# Reading the interface of a minibinder for a YdhG-like protein

The starting design is a 63-residue minibinder that lays two helices against its target, a YdhG-like domain-containing protein.

Target sequence: MMKEGRSGVPKDIDEYLATVPVEARVALEKLRRTIRSAAPVAVEGISYRMPSFKYLGPLVAFAAFKGHCSFFPMSAAVVESHREELERYSTSKGTIRFPPDKPLPVALVRRIVMERIRENEAKAAARLRRRPVSTVHGSKSGH

Starting design: DDEEEDEAEFEDQIELFEILADAFEADGSSEEAIERFLEALEDFLEILADFLRRLAARRRRRQ

In silico complex, binder last:
């Protein structure tokens, strides 16, 4: 019957936002602007059918749901470290939910994005240290 | 090494998928949560298939 699986996936964030209700669209466009201001070098895209940002790996994402919006810091540690500031929001391990008419404070979003940047940078650096164990200088390997 | 970069990228995708699966389970009506989870699973399975194809291609070149 239907075999269109992926034909409805938005190509970019603009296309995604055109499909959501106006209240969510306004809230998520504000969130998008805040993320861009905190991470100007991050690349926008669509991942798992949601607006996403990449910098040295997945950085943050967001989406509209029935009844609310979600911001995905993609880090349980970052969400936990802001526990007190997030008491009035529904959260899970790497997810913060908010109603469209009560967006997350700009300063909080900026801090979360900056922490994610630092986490990704640390992760990238750690991966390089783990890999150099196998690097014998090329002059020694005789290749 | 392309293999090491592919592995790191795939590790990131596993972590991301786990976070999204947890979020969708908690996020709404059971119907929306199931739909979102199945969509994410479909996308993740394509990522896994691509990773395995790249791995297999590299191993054939070594043999």
């Amino acid at each position: 019957m239907m075999k269109e699986g992926r034909s409805g996936v938005p190509k970019d964030i603009d296309e995604y936002l055109a499909t959501v209700p106006v209240e969510a669209r306004v809230a998520l466009e504000k969130l998008r602007r805040t993320i861009r201001s905190a991470a100007p070098v991050a690349v926008e895209g669509i991942s798992y059918r949601m607006p996403s940002f990449k910098y040295l790996g997945p950085l943050v994402a967001f989406a509209a749901f029935k009844g609310h919006c979600s911001f995905f810091p993609m880090s349980a540690a970052v969400v936990e470290s802001h526990r007190e500031e997030l008491e009035r929001y529904s959260t899970s391990k790497g997810t913060i939910r908010f109603p469209p008419d009560k967006p997350l404070p700009v300063a909080l979003v900026r801090r979360i994005v900056m922490e994610r940047i630092r986490e990704n940078e640390a992760k990238a650096a750690a991966r390089l240290r783990r890999r150099p164990v196998s690097t014998v200088h090329g002059s020694k390997s005789g290749h | 090494d392309d293999e090491e970069e592919d592995e790191a990228e795939f590790e990131d995708q596993i972590e991301l998928f786990e976070i999204l699966a947890d979020a969708f389970e908690a996020d709404g009506s059971s119907e929306e949560a199931i739909e979102r989870f199945l969509e994410a699973l479909e996308d993740f399975l394509e990522i896994l298939a691509d990773f395995l194809r790249r791995l297999a291609a590299r191993r054939r070149r070594r043999q």

Nonpolar side chains on the binder meet target residues Y48, M50, F65, F72 and M74, while acidic ones pair with target R49, R97, K123 and R127. All structures and changes in binding here come from computation, not from experiment. Each design carries one swap and is compared with the reference, the best design so far, which at first is the starting design.

## Helix 2 and the target's Y48, R49 and F65

What happens when the binder takes the swap R36I? It is predicted to bind far more weakly. The arginine hydrogen-bonds to the backbone of target A64 and lies against target F65. Isoleucine cannot make that side-chain bond, but its placement is too uncertain to say what it touches instead.

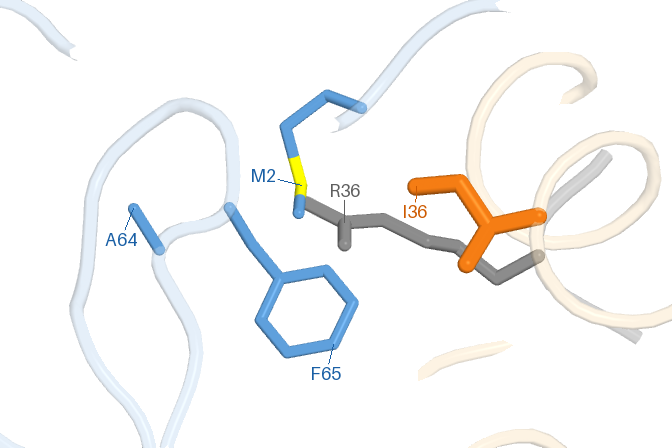
R36I near target M2, A64 and F65, with the old side chain gray, the new one orange and target residues blue. These views use one predicted model apiece and draw its polar contacts as dashes; the text counts only contacts that most of the models share.

How does R36K fare? It underperforms in silico. Lysine keeps the positive charge and still rests on target F65, but the bond to the target's A64 backbone is gone. Charge alone seems an inadequate substitute for arginine's reach and hydrogen-bonding tip.

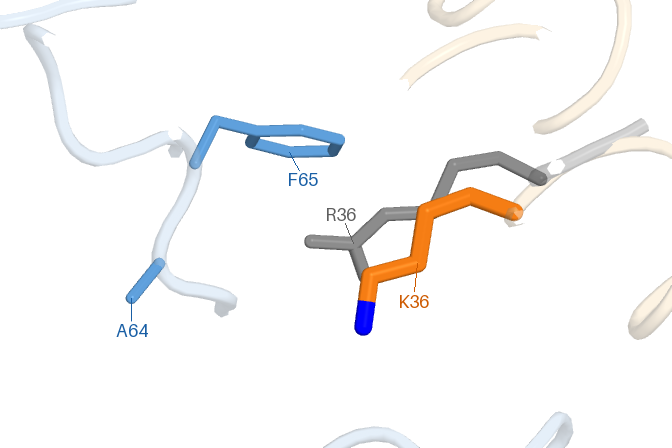
R36K beside target A64 and F65.

Further along helix 2, what does F44M do? The modelled interface deteriorates sharply. Both side chains touch target Y48, and binder Q13 even gains a backbone hydrogen bond to that tyrosine. The contacts do not explain the drop, though a rigid ring may support the site better than a flexible chain.

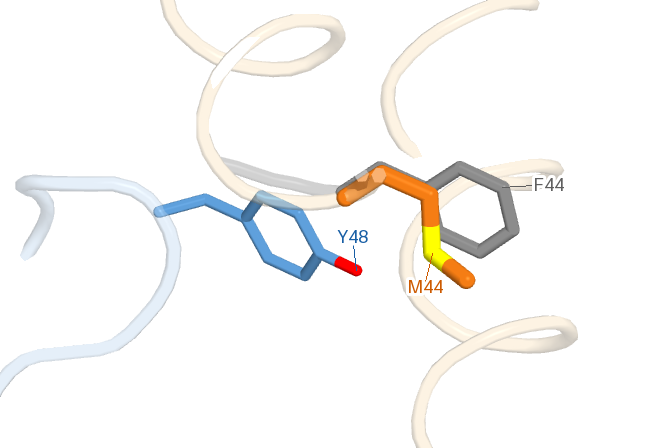
F44M next to target Y48.

And E39D? This swap is expected to reduce affinity. The shorter aspartate stays against target R49 and adds a salt bridge to it, so a new charge pair does not guarantee a gain. Why the design falls behind is unclear.

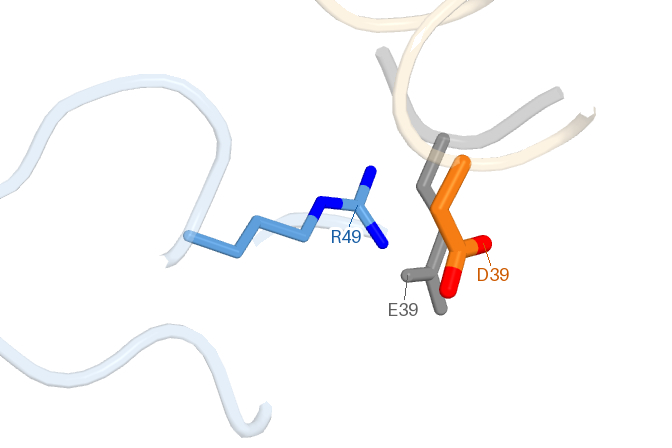
E39D facing target R49.

## Where the two helices turn

What comes of A26E, near the end of helix 1? Predicted binding weakens. Alanine only grazes target R97, whereas glutamate forms a salt bridge with it and a hydrogen bond to target S92. Meanwhile binder D22 loses its bond to the backbone of target K93, so the larger residue may unsettle its neighbours.

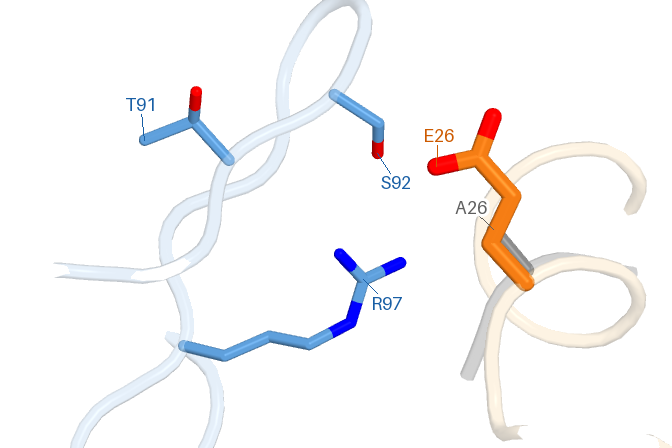
A26E among target T91, S92 and R97.

What about F24Y? The design underperforms the reference in silico. Tyrosine preserves the contact with target F65 and also reaches target M50. Its hydroxyl gains no hydrogen bond to the target, and may be costly to bury in such nonpolar surroundings.

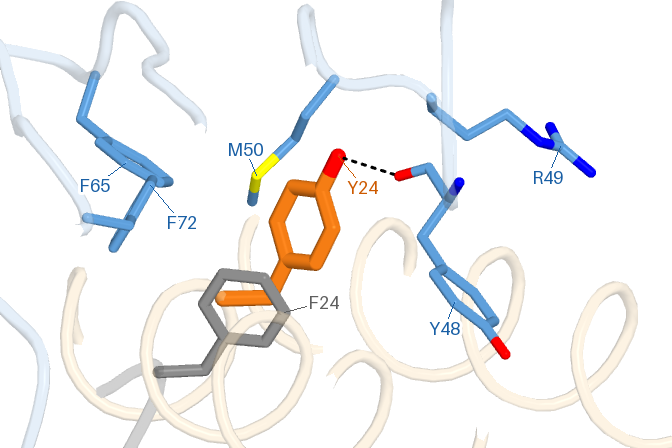
F24Y with target Y48, R49, M50, F65 and F72.

How does the interface respond to A23R? It deteriorates greatly in the model. Alanine sits against target T95, while arginine extends to target F65 and F72, and binder D22 loses its bond to the target's K93 backbone. A long, charged side chain probably suits this close, aromatic spot poorly.

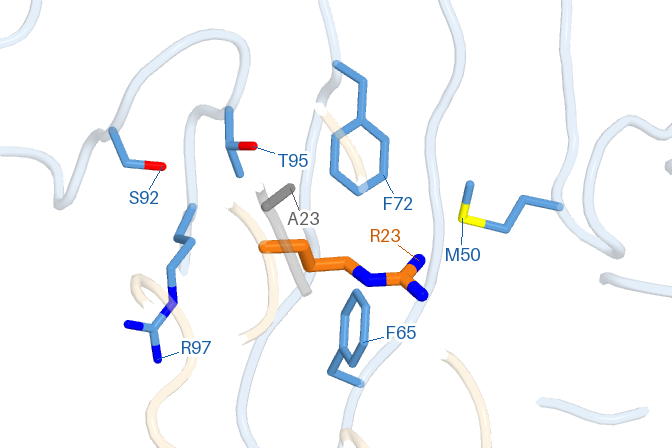
A23R among target F65, F72, T95 and R97.

Back on helix 2, what does R36V bring? It is predicted to bind more weakly. Valine touches target F65 but cannot hydrogen-bond to the backbone of target A64. As with lysine, contact with the ring appears insufficient by itself.

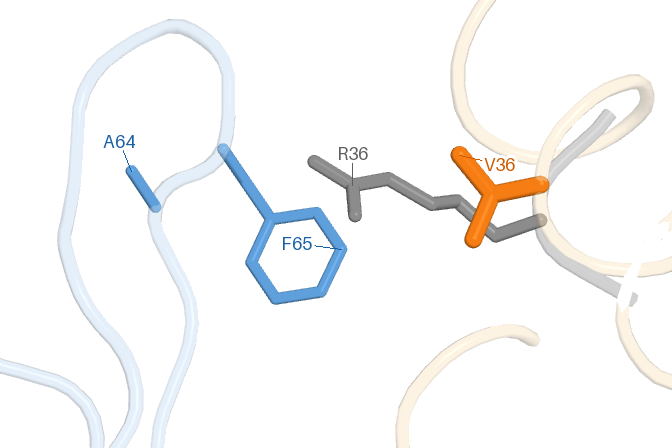
R36V beside target A64 and F65.

Where does A26V leave the design? Its expected affinity is lower. Valine makes fuller contact with target R97 than alanine does, to no benefit. Since both a charged and a nonpolar replacement fall short, small size may be what suits this position.

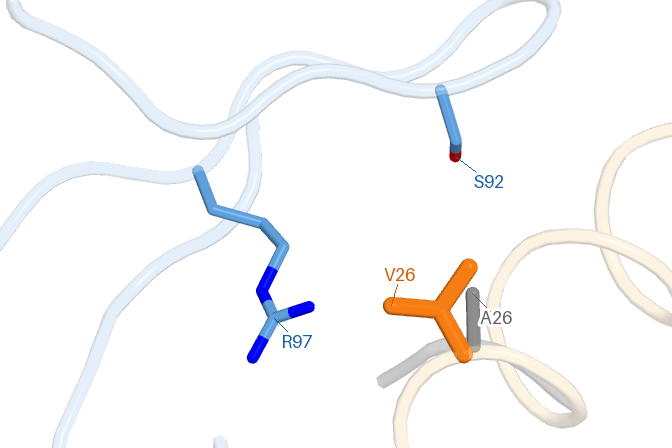
A26V near target S92 and R97.

What is the effect of E32Q? The modelled interface deteriorates. Glutamine retains the hydrogen bond to the backbone of target K66 but loses glutamate's snug contact with target F65 and K66. The negative charge may help seat this residue beside the lysine.

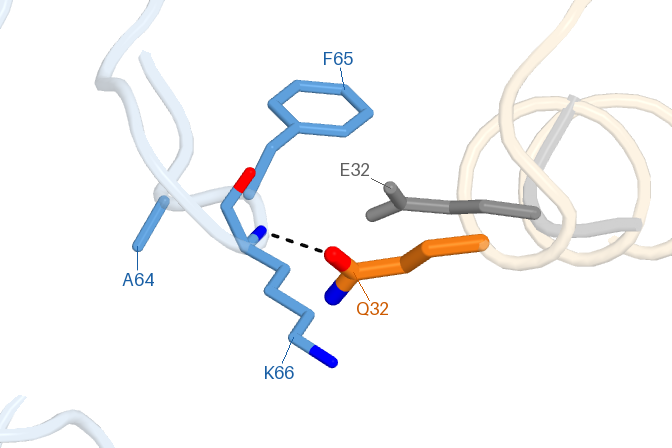
E32Q with target A64, F65 and K66.

## Charged positions on both helices

How does D12A compare with the reference? It is expected to reduce affinity substantially. Alanine still meets target P58 but gives up the salt bridges to target K123 and R127. Binder D22 also loses its bond to the target's K93 backbone, and a new pairing of binder E9 with target K54 does not compensate. This basic patch appears to need an acidic partner.

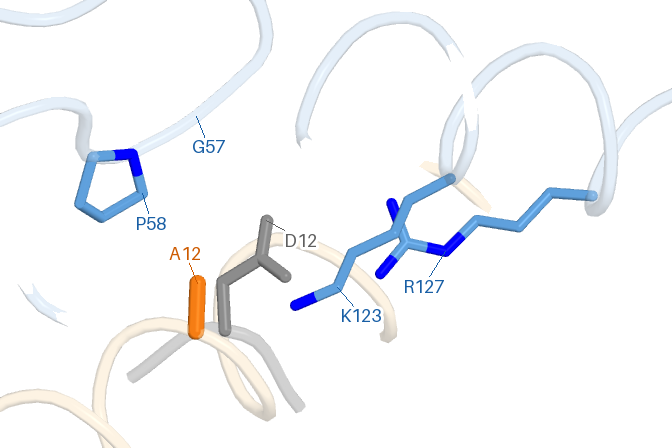
D12A near target G57, P58, K123 and R127.

What follows from R36Q? The design underperforms badly in silico. Glutamine misses the backbone of target A64 and only brushes target F65. Binder E32 also loses its contact with F65 and its bond to the target's K66 backbone, and binder D22 its bond to target K93. Arginine may therefore help hold this whole region in place.

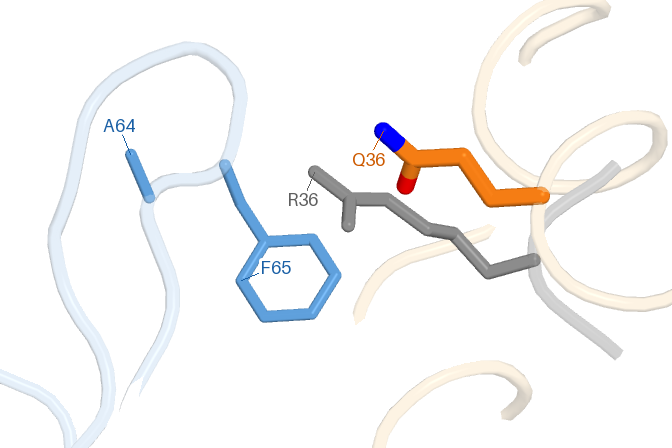
R36Q beside target A64 and F65.

And what of E39W? It is predicted to bind more weakly. Tryptophan lies against target R49, as glutamate does, so the contacts offer little explanation. Losing a negative charge beside an arginine may cost more than the large ring returns.

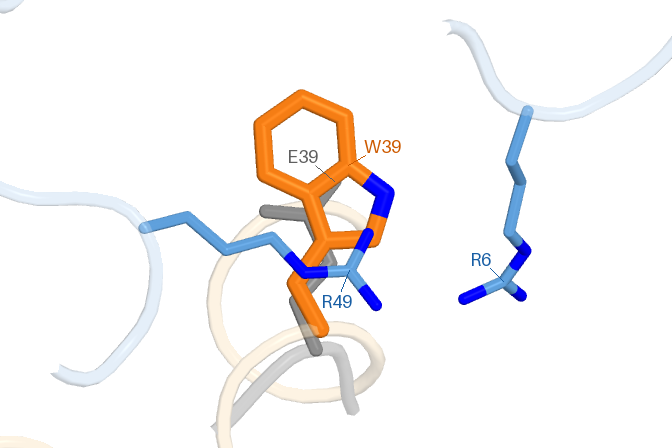
E39W near target R6 and R49.

## Along helix 1

What does L16F change? It is expected to enhance affinity, and this design becomes the reference. Phenylalanine keeps leucine's contacts with target Y48, P58 and M74 and extends to target S47. The broader ring probably fills this largely nonpolar hollow more completely.

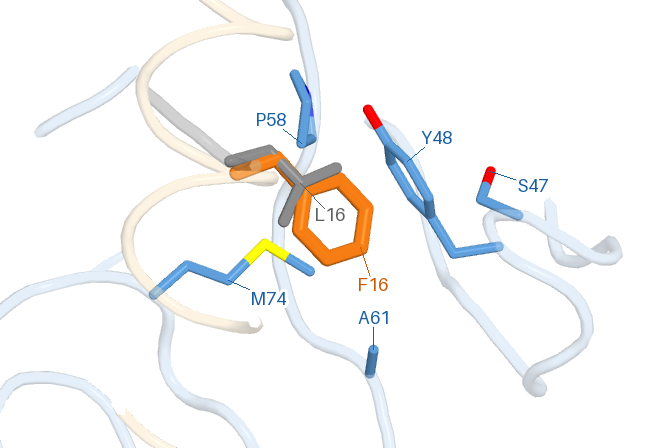
L16F among target S47, Y48, P58, A61 and M74.

With L16F in place, how does E7L do? Predicted binding is essentially unchanged, and the swap is not kept. Neither side chain has a lasting contact with the target, which likely explains the indifference.

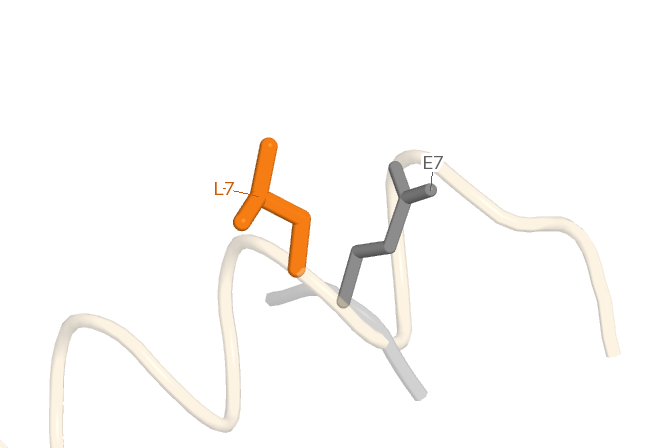
E7L, with no target residue close enough to draw.

What happens with L20Y? The modelled interface deteriorates markedly. Tyrosine keeps leucine's contacts with target Y48, M50 and F72 and adds target A61 and M74. Other binder residues gain contacts too, but E11 loses its salt bridge to target R127 and D22 lets go of target K93. The bulky, polar-tipped ring may force the helix to shift, so touching more need not mean fitting better.

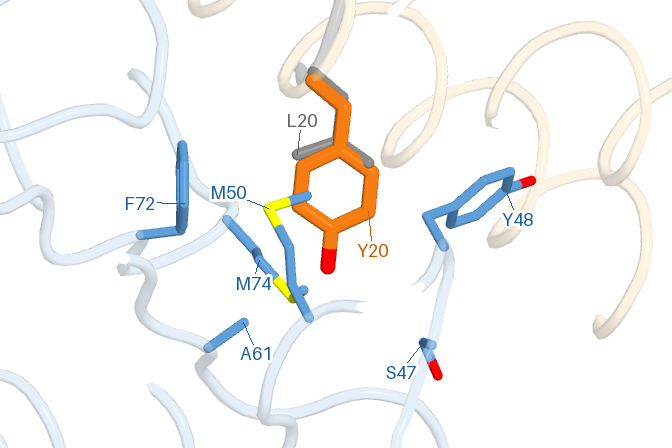
L20Y among target Y48, M50, A61, F72 and M74.

How does D27M turn out? It outperforms the reference in silico and is carried forward alongside L16F. Aspartate's salt bridge to target R97 disappears, as does a backbone hydrogen bond from binder A23 to that arginine. Methionine instead nestles against target F65 and H68, and covering these rings seems worth more than the lost polar contacts.

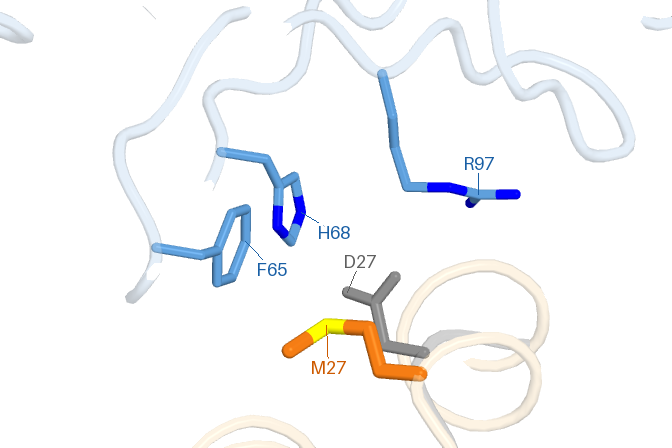
D27M with target F65, H68 and R97.

## Beside the target's R49 and G94

What does E39D do in this new background? Expected affinity stays about level, and the reference stands. Here both acids touch target R49 and form a salt bridge with it, and a new bond from binder D22 to target S92 brings no clear gain. The same swap underperformed earlier, so its effect may depend on context.

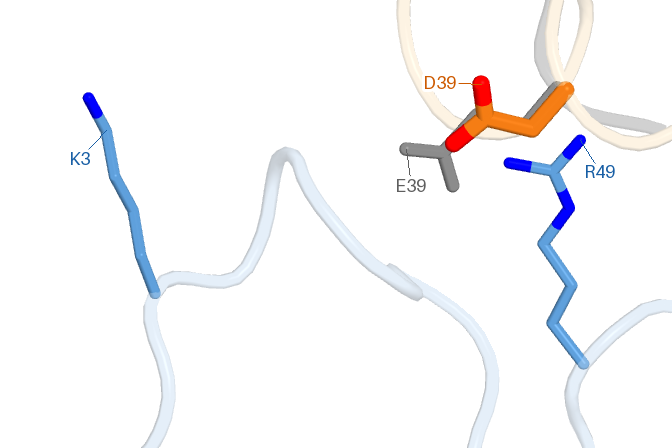
E39D near target K3 and R49.

What is the result of I19K? The design is predicted to bind much more weakly. Isoleucine covers target M74 and G94, whereas lysine finds no stable partner. Binder A23 gains contact with target F72, but D22 loses its bond to the target's K93 backbone and M27 slips off target H68. A charged chain seems unable to replace the nonpolar cover.

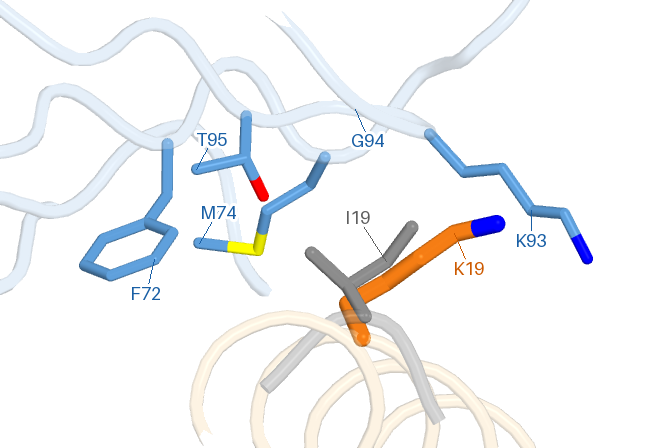
I19K near target M74, K93, G94 and T95.

## What the target asks of a binder

The best design overall is L16F+D27M, which is predicted to bind far more tightly than the starting design and has a confidently modelled interface.

Final design: DDEEEDEAEFEDQIEFFEILADAFEAMGSSEEAIERFLEALEDFLEILADFLRRLAARRRRRQ

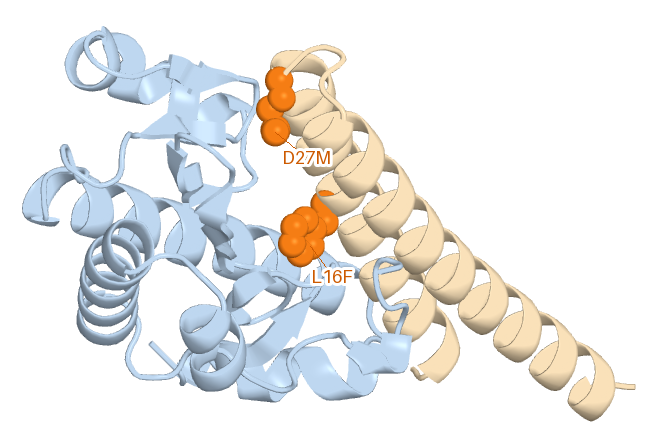
The final complex, with the target pale blue, the binder pale orange and the side chains that differ from the start as orange spheres.

The predictions favor a nonpolar centre with carefully matched sizes. On the binder, that means F16 against target Y48, P58 and M74, I19 over target M74 and G94, and L20 against target Y48, M50 and F72. Binder F44 supplies a ring beside target Y48, while F24 and M27 cover target F65, with the methionine also reaching target H68.

Around this centre, they favor an acid at binder position 12 for target K123, glutamate at 32 beside target K66, and an acid at 39 facing target R49. Position 36 does best with arginine, the only residue tried there that is seen bonding to the target's A64 backbone. Positions 23 and 26 do best with alanine.

The models argue against positive charge at binder positions 19 and 23, tyrosine at 20 and 24, and extra bulk at 26. Added contacts and salt bridges are no reliable guide by themselves: both predicted gains come from fitting a nonpolar side chain against a nonpolar or aromatic part of the target.